# Editing a nanobody against a putative nucleic acid-binding protein

The target was a putative nucleic acid-binding protein from Alphaproteobacteria.

Target sequence: MPPIGLSSIVAHELYFGAHKSAKVQHNLETLRLLFADFPILDFDQRDAFTAGEVRAVLAVKGTPIGPYNALIAGQAKARGLVLVTNNLDEFNRVDGLRVEDWSVDQGAPS

Starting nanobody, numbered sequentially: QLQLVESGGGLVQAGGSLRLSCTASGRSLQLGWFRQGPGKEREFVARIHTVLGFKYYADSVKGRFTISRDNAKNTLYLQMNSLKSEDTAVYYCAAGLRSSGFSVDDVNSWGKGTRVTVSS

The predicted pose of the binder on its target:
């Protein structure tokens, strides 16, 4: 299996979910274990450049995606990474981004 | 400590389908299924990452079995289609606390198992 990194933007969304939940400390401890297992990919200036471009292109086309998803997409695109997500509807709008969904049954050879 | 309770096993004709369920309580980053056939070692079948949703299958079941999870009920499912006599085994629900590895040695908690018998 290829190496997996976790976007800091995704980490922020997970922290938000934990902090608003009924079981804050339980869910924060779950995230502590999760983040110990995967490197976190910090959002840097080159990621920001590409994310800005992604967002602008989609806005011009009239097919915007969620603003946090634009940051995630920009990071993956800037770094030449395959984005693993179940939100194919939005992320497939991003030109030059390879997207895979590991939450569905794999019908094609690996 | 995690508690894992399986159900849904039974006798089924080859080519048929069954759906196994496992109610999980407690914290785990991975949930999955193993099976142990007569005279064989316990082997991996499928797993799902409880936060990230990633699914993995043993080659022998790819395309026939589907793992899924209902987060609201904290229930793990294994939909088994196109069953073969080789699928006859005791199926165990399994939980791992960490994201890396899901061999027998990585599993922190096991269910009691549910028997699936596939007849020809």
């Amino acid at each position: 299996m290829p190496p997996i990194g976790l976007s800091s933007i995704v980490a922020h969304e997970l922290y938000f979910g934990a902090h608003k939940s009924a079981k804050v400390q339980h869910n924060l401890e779950t995230l502590r274990l999760l983040f110990a297992d995967f490197p976190i990919l910090d959002f840097d200036q080159r990621d920001a450049f590409t994310a800005g471009e992604v967002r602008a292109v989609l806005a011009v086309k009239g097919t915007p995606i969620g603003p946090y998803n634009a940051l995630i997409a920009g990071q993956a695109k800037a770094r030449g990474l395959v984005l693993v997500t179940n939100n194919l509807d939005e992320f497939n709008r991003v030109d030059g981004l390879r997207v895979e969904d590991w939450s569905v049954d794999q019908g094609a050879p690996s | 400590q995690l508690q894992l309770v399986e159900s849904g096993g039974g006798l089924v004709q080859a080519g048929g389908s069954l759906r196994l369920s496992c109610t999980a309580s407690g914290r785990s980053l991975q949930l999955g299924w193993f099976r142990q056939g007569p005279g064989k070692e316990r082997e991996f079948v499928a797993r799902i990452h409880t936060v990230l949703g990633f699914k993995y299958y043993a080659d022998s079941v790819k395309g026939r079995f589907t793992i899924s999870r209902d987060n609201a009920k904290n229930t793990l499912y294994l939909q088994m289609n196109s069953l073969k006599s080789e699928d006859t085994a005791v199926y165990y629900c399994a939980a791992g606390l960490r994201s890396s590895g899901f061999s027998v040695d990585d599993v922190n908690s096991w269910g009691k198992g549910t028997r699936v018998t596939v007849s020809s």

All structures and binding outcomes here were computed, not measured.

## 1. L29Y and K55R

The mutant carrying L29Y and K55R fell far short of the starting design in predicted binding. Binder L29 had rested against target L33 and L34 on a helix, while binder K55 touched target S103 and shared a backbone hydrogen bond with target W102. The mutant could not be placed reliably, so neither edit could be singled out.

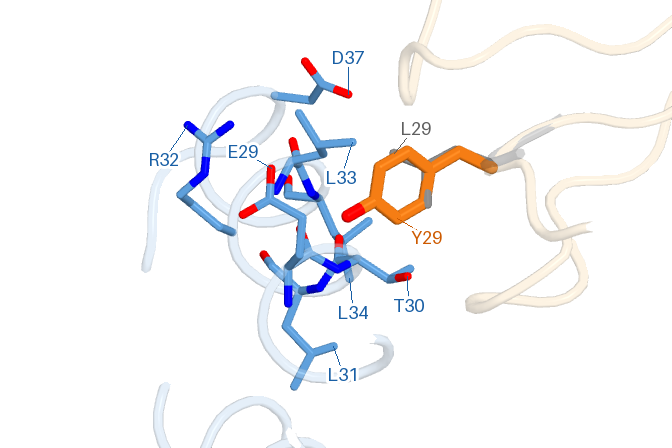
L29Y overlaid on the earlier pose near target L33 and L34, with the old side chain gray, the new one orange and target residues blue. Only one of the repeated predictions is pictured each time, with dashes for its possible hydrogen bonds; the discussion ignores those that don't recur across predictions.

## 2. F54I and V104P

With F54I and V104P, predicted affinity was far lower than at the start. Binder F54 had lain against target V84 and W102, whereas binder V104 had no lasting contact. No dependable complex emerged. Losing the aromatic ring may have weakened packing, or proline may have distorted the binder's backbone.

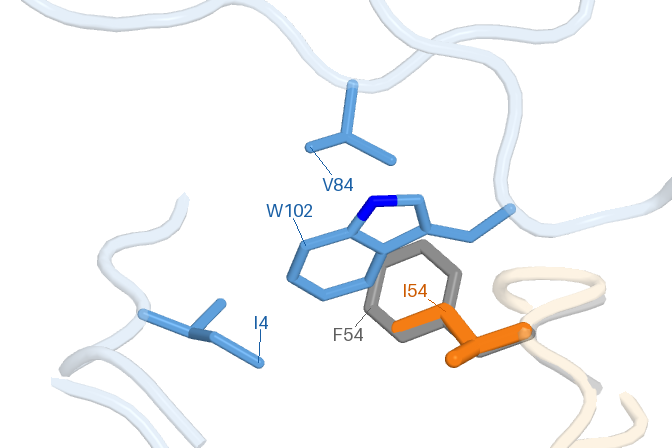
F54I overlaid on the earlier pose beside target I4, V84 and W102.

## 3. H49V and K55Y

Grafting H49V and K55Y onto the starting design greatly loosened its predicted grip. Binder H49 had only grazed target L34 and F38. Binder K55 bonded to target W102 through its backbone, which tyrosine could in principle also do. The mutant's placement was uncertain, and the old contacts did not explain the loss.

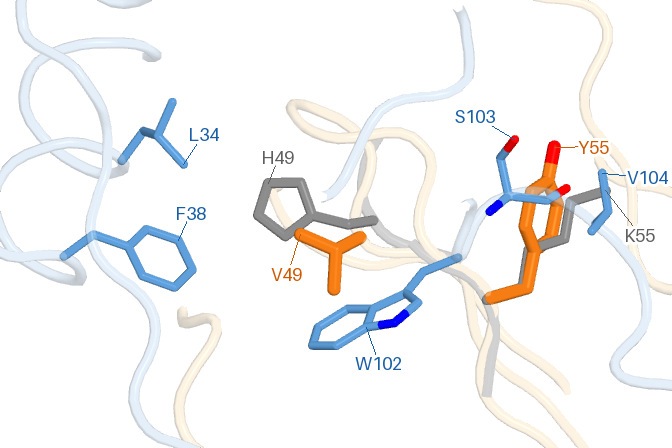
K55Y and H49V overlaid on the earlier pose near target L34, F38, W102 and S103.

## 4. V51I and S100Y

The mutant carrying V51I and S100Y outperformed the start in predicted binding and became the best design so far. Binder V51 had touched target L34; isoleucine, one carbon larger, also reached target L14 and T30. Binder S100 had no stable contact, but Y100 leaned on target D37, against which binder R98 stopped packing while keeping its salt bridge. Both larger side chains plausibly covered more of the helical surface, though their contributions could not be separated.

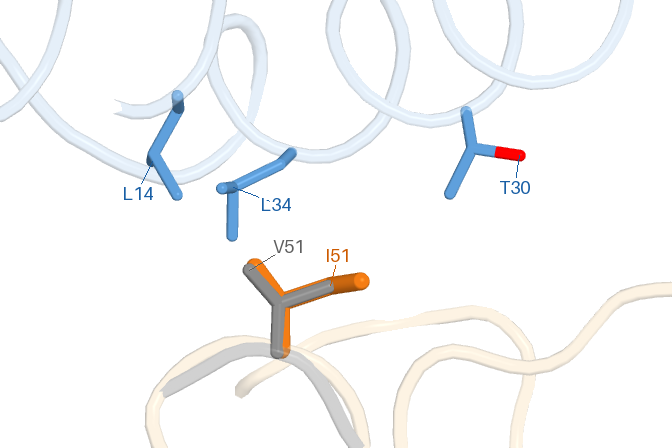
V51I beside target L14, T30 and L34.

## 5. L29W and F54V

For L29W with F54V, predicted affinity was far below that of the best design so far. Binder L29 had met target L33 and L34, and binder F54 had met target V84 and W102. No trustworthy arrangement was found for the mutant. Tryptophan may have crowded the helix, and valine may have been too short to replace the ring.

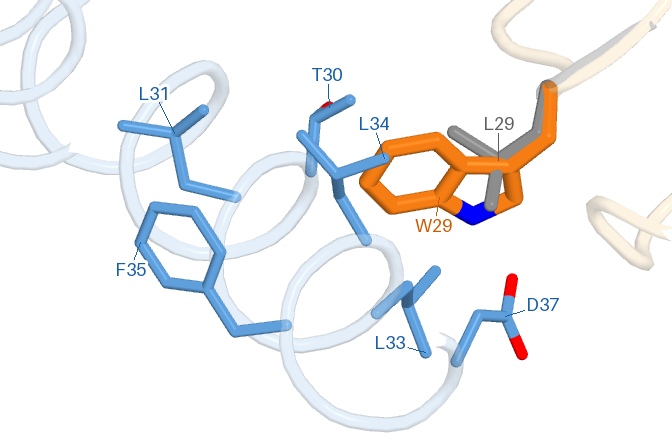
L29W overlaid on the earlier pose near target T30, L33, L34 and D37.

## 6. I51M, L52I and Y56V

Adding I51M, L52I and Y56V to the best design so far sharply weakened its modelled hold. Binder I51 and L52 had shared target L34, with the leucine also reaching target F38, while binder Y56 only brushed target W102. The new contacts could not be read with confidence. Positions 51 and 52 both stayed hydrophobic, so shape may have mattered there, although Y56V could also have contributed.

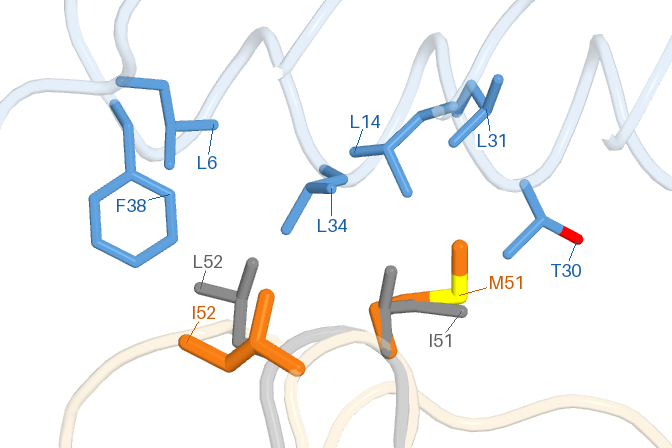
L52I and I51M overlaid on the earlier pose among target L14, T30, L34 and F38.

## 7. L52G and Y56I

The mutant carrying L52G and Y56I was predicted to bind far less well than the best design so far, and its position on the target was unresolved. Glycine removed the side chain that had covered target L34 and F38 and made the backbone more flexible. That seemed a likelier cause than losing the faint touch of binder Y56 on target W102.

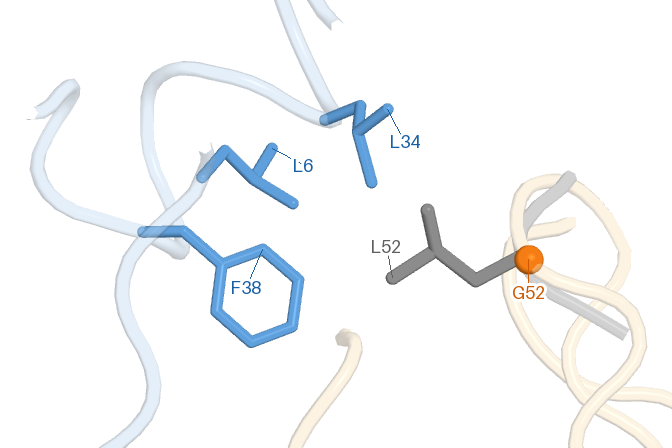
L52G overlaid on the earlier pose beside target L6, L34 and F38.

## 8. T50L, F54W and D106S

With T50L, F54W and D106S, predicted affinity was higher than for the best design so far, and all three edits were carried forward. Binder W54 kept phenylalanine's contacts with target V84 and W102 and added target I4 and F38. Binder positions 50 and 106 made no persistent contact before or after. The larger ring probably filled this hydrophobic patch more fully, but indirect help from the other edits remained possible.

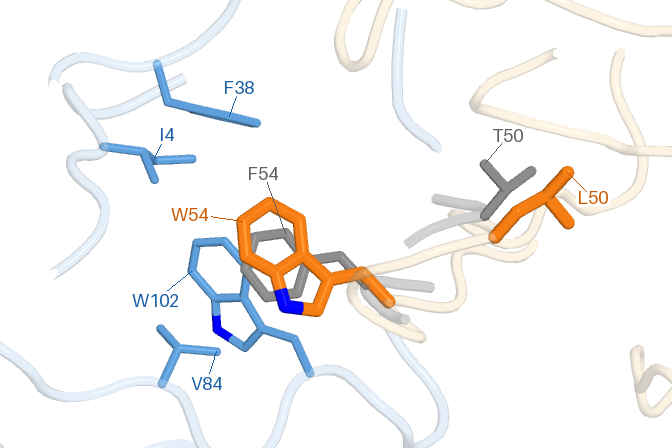
F54W and T50L with target I4, F38, V84 and W102.

## 9. R47Q and R98H

Grafting R47Q and R98H onto the best design so far greatly loosened its predicted grip. The salt bridge from binder R98 to target D37 became a hydrogen bond from histidine, which is shorter and mostly uncharged. Binder position 47 skimmed target P109 either way. These modest contact changes did not fully explain so large a drop.

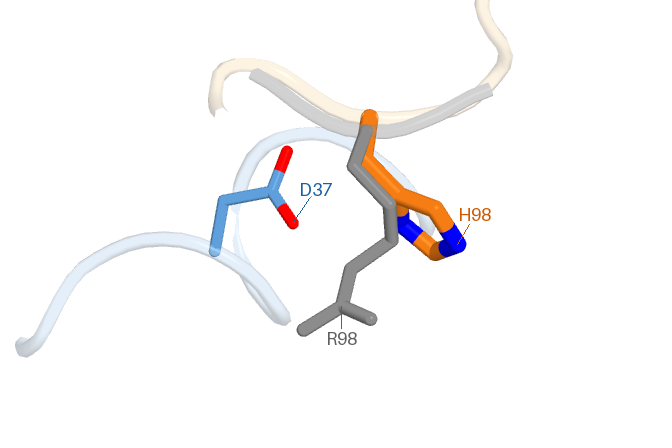
R98H beside target D37.

## 10. R27K and I51L

The mutant carrying R27K and I51L underperformed the best design so far in predicted binding. Binder R27 had hydrogen-bonded to target H26 and T30 and lain along target E29, T30 and L33; lysine kept only the E29 contact. Binder L51 retained target T30 and L34 but lost L14. Positive charge alone apparently could not reproduce the contacts of arginine, whose flat head offers several hydrogen-bond donors.

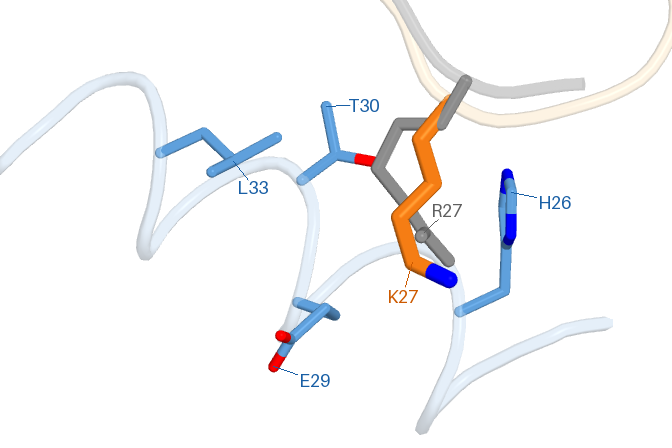
R27K beside target H26, E29, T30 and L33.

## 11. G53N and R98S

For G53N with R98S, predicted affinity was similar to that of the best design so far, and neither edit was kept. Binder N53, like glycine, grazed target W102 and S103, and it also brushed target N86. Binder S98 gave up the salt bridge to target D37, while binder Y100 gained contact with target F38. The bridge therefore seemed dispensable, or at least replaceable, and its loss alone was an unlikely explanation for mutant 9.

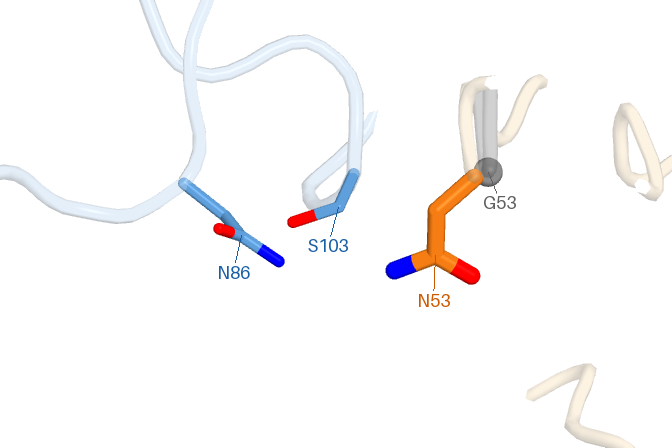
G53N near target N86 and S103.

## 12. R27G and G53L

Introducing R27G and G53L weakened the modelled hold of the best design so far. Binder G27 lost arginine's hydrogen bonds and packing along the helix, leaving a faint touch on target H26. Binder L53 merely skirted target N86, W102 and S103. As in mutant 10, removing the arginine was a plausible cause.

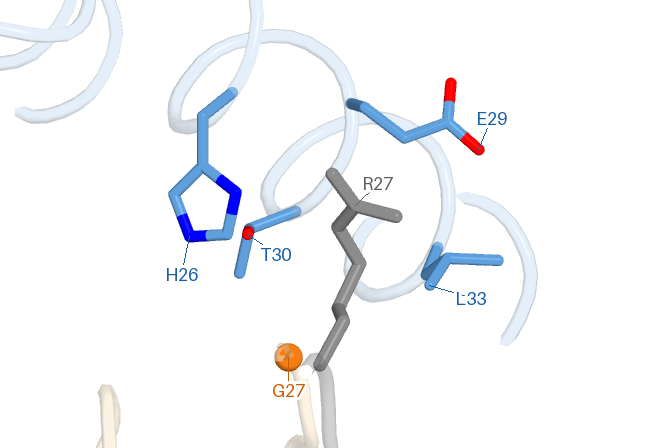
R27G beside target H26, E29, T30 and L33.

## 13. W54M, K55Q and R98Y

The mutant carrying W54M, K55Q and R98Y fell far behind the best design so far in predicted binding. The edits replaced the ring covering target I4, F38, V84 and W102, the lysine beside target S103, and the arginine paired with target D37. No reliable complex showed which contacts survived. Flexible methionine may have been a poor substitute for a broad ring, in keeping with the other nonaromatic replacements at binder position 54.

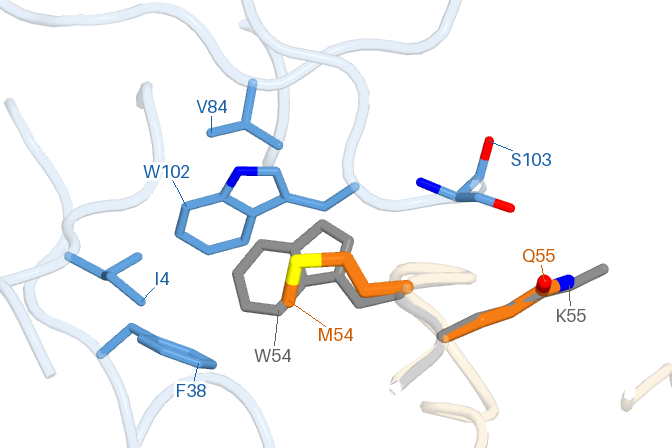
W54M and K55Q overlaid on the earlier pose among target I4, F38, V84, W102 and S103.

## 14. L29T and S99N

With L29T and S99N, predicted affinity was far below that of the best design so far, and the binding geometry was uncertain. Threonine offered less hydrophobic surface than leucine to target L33 and L34. Binder S99 had hydrogen-bonded to target D37 through both backbone and side chain while nestling against target F38, a snug position that asparagine may not have fitted.

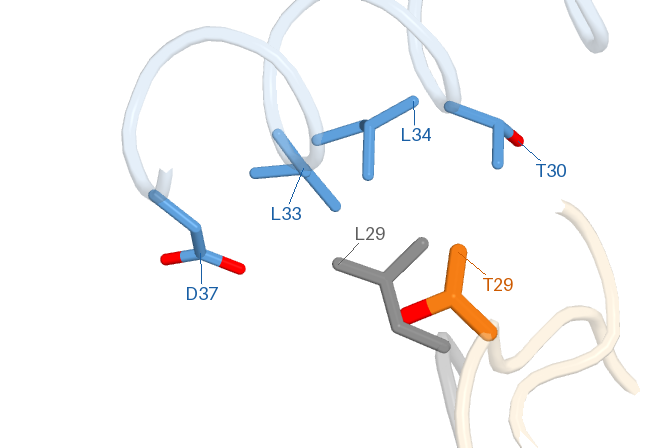
L29T overlaid on the earlier pose near target T30, L33, L34 and D37.

## 15. I51V, G53L and Y56T

Grafting I51V, G53L and Y56T onto the best design so far left its predicted grip about unchanged, and none was carried forward. Binder V51 kept target L14 and L34 but lost T30, and binder L53 stayed marginal. Binder Y56 had by now rested on target P109, whereas T56 only grazed target Q106. Either branched residue, valine or isoleucine, thus seemed acceptable at 51. The apparent tolerance of G53L also pointed to R27G as the cause in mutant 12.

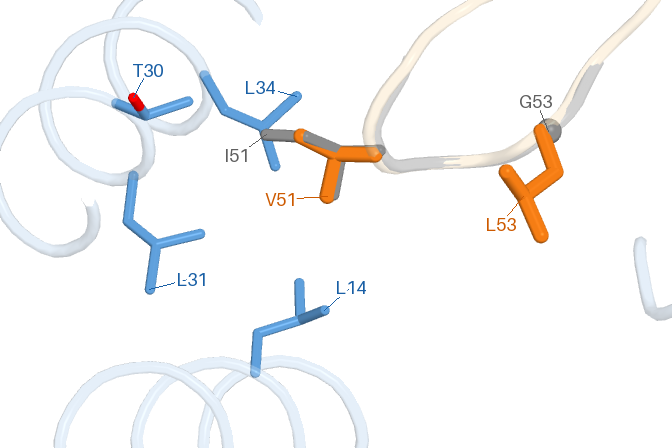
I51V and G53L with target L14, T30, L31 and L34.

## 16. R27N and L29W

The mutant carrying R27N and L29W was predicted to bind far less well than the best design so far. Both binder positions had engaged the target helix between H26 and L34, and no clear placement remained. Asparagine may have been too short for arginine's hydrogen bonds, and tryptophan too bulky for leucine's place.

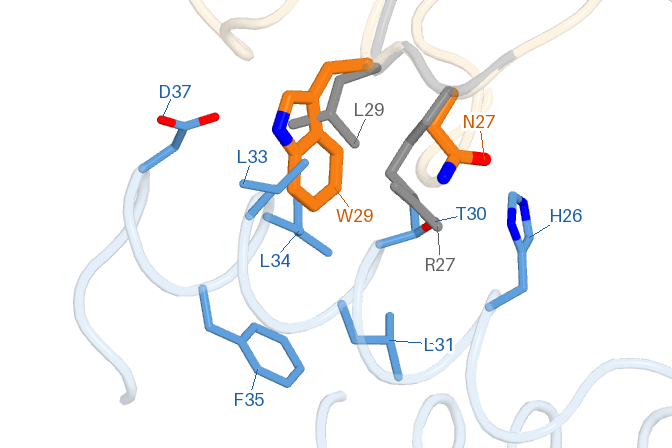
L29W and R27N overlaid on the earlier pose along target H26, T30, L33 and L34.

## 17. Y56R and G96H

With Y56R and G96H, predicted affinity was higher than for the best design so far, and both edits were kept. Binder Y56 had lain against target P109; R56 instead hydrogen-bonded to the backbone of target A108 and touched target S110. Binder W54 gained contact with target P109, and binder K62 formed a salt bridge with target D105. Binder position 96 had no lasting contact either way. Arginine's long reach plausibly helped secure the target's C-terminal tail, though an indirect effect of H96 was not excluded.

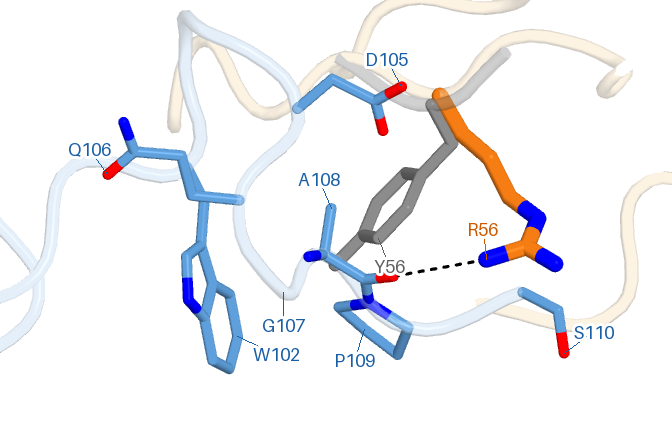
Y56R beside target D105, A108, P109 and S110.

## 18. H49I and Y100T

Adding H49I and Y100T to the best design so far greatly loosened its predicted grip. Binder T100 scarcely reached target D37, where tyrosine had packed, and binder position 49 traded a light touch on target L34 for others on F38 and Q106. Binder R47 switched its hydrogen bond from target P109 to Q106, binder W54 lost target P109, and binder R27 lost target L33. Although binder I51 gained target T30 and L31, that apparently did not offset the losses.

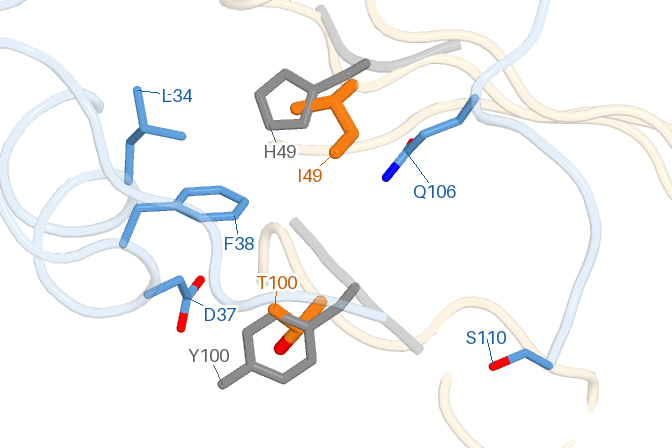
Y100T and H49I with target L34, D37, F38 and Q106.

## The best design and what the predictions favored

Mutant 17 was the best overall and was predicted to bind far better than the start. It carried T50L, V51I, F54W, Y56R, G96H, S100Y and D106S.

Final sequence: QLQLVESGGGLVQAGGSLRLSCTASGRSLQLGWFRQGPGKEREFVARIHLILGWKRYADSVKGRFTISRDNAKNTLYLQMNSLKSEDTAVYYCAAHLRSYGFSVDSVNSWGKGTRVTVSS

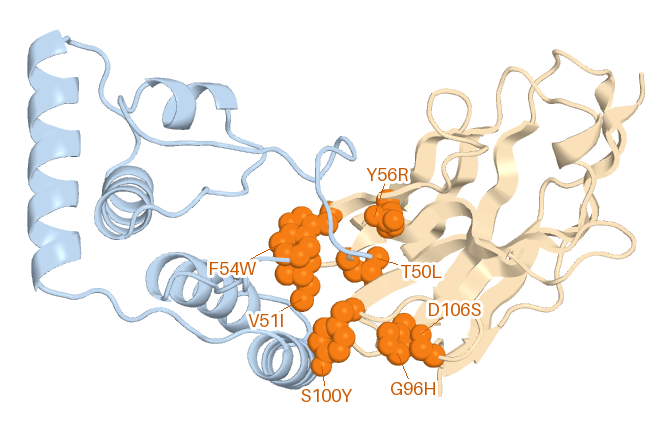
The final complex, with the target pale blue, the binder pale orange and side chains that differ from the start as orange spheres.

Because edits always came in groups, the preferences at single positions remained inferences. The predictions favored a closely fitted hydrophobic center: binder leucines at 29 and 52 over target L33, L34 and F38, isoleucine or valine at binder 51 against target L14 and L34, and a large aromatic, preferably tryptophan, at binder 54 over target I4, F38, V84 and W102.

Around that center, they favored polar partners: binder R27 for target H26 and T30, a small serine at binder 99 for target D37 with the ring of binder Y100 alongside, and the backbone of binder K55 for target W102. Binder R47, R56 and K62 held the target's tail with long, basic side chains. Binder position 53 appeared tolerant, and the salt bridge from binder R98 was not always needed.

The changes to avoid, on these predictions, were resizing binder L29, reshaping L52, replacing R27 or K55, and removing the ring at 54 or 100. Even conservative swaps appeared in mutants with weaker predicted binding, which suggested that this target rewarded side-chain shape as well as charge and hydrophobicity.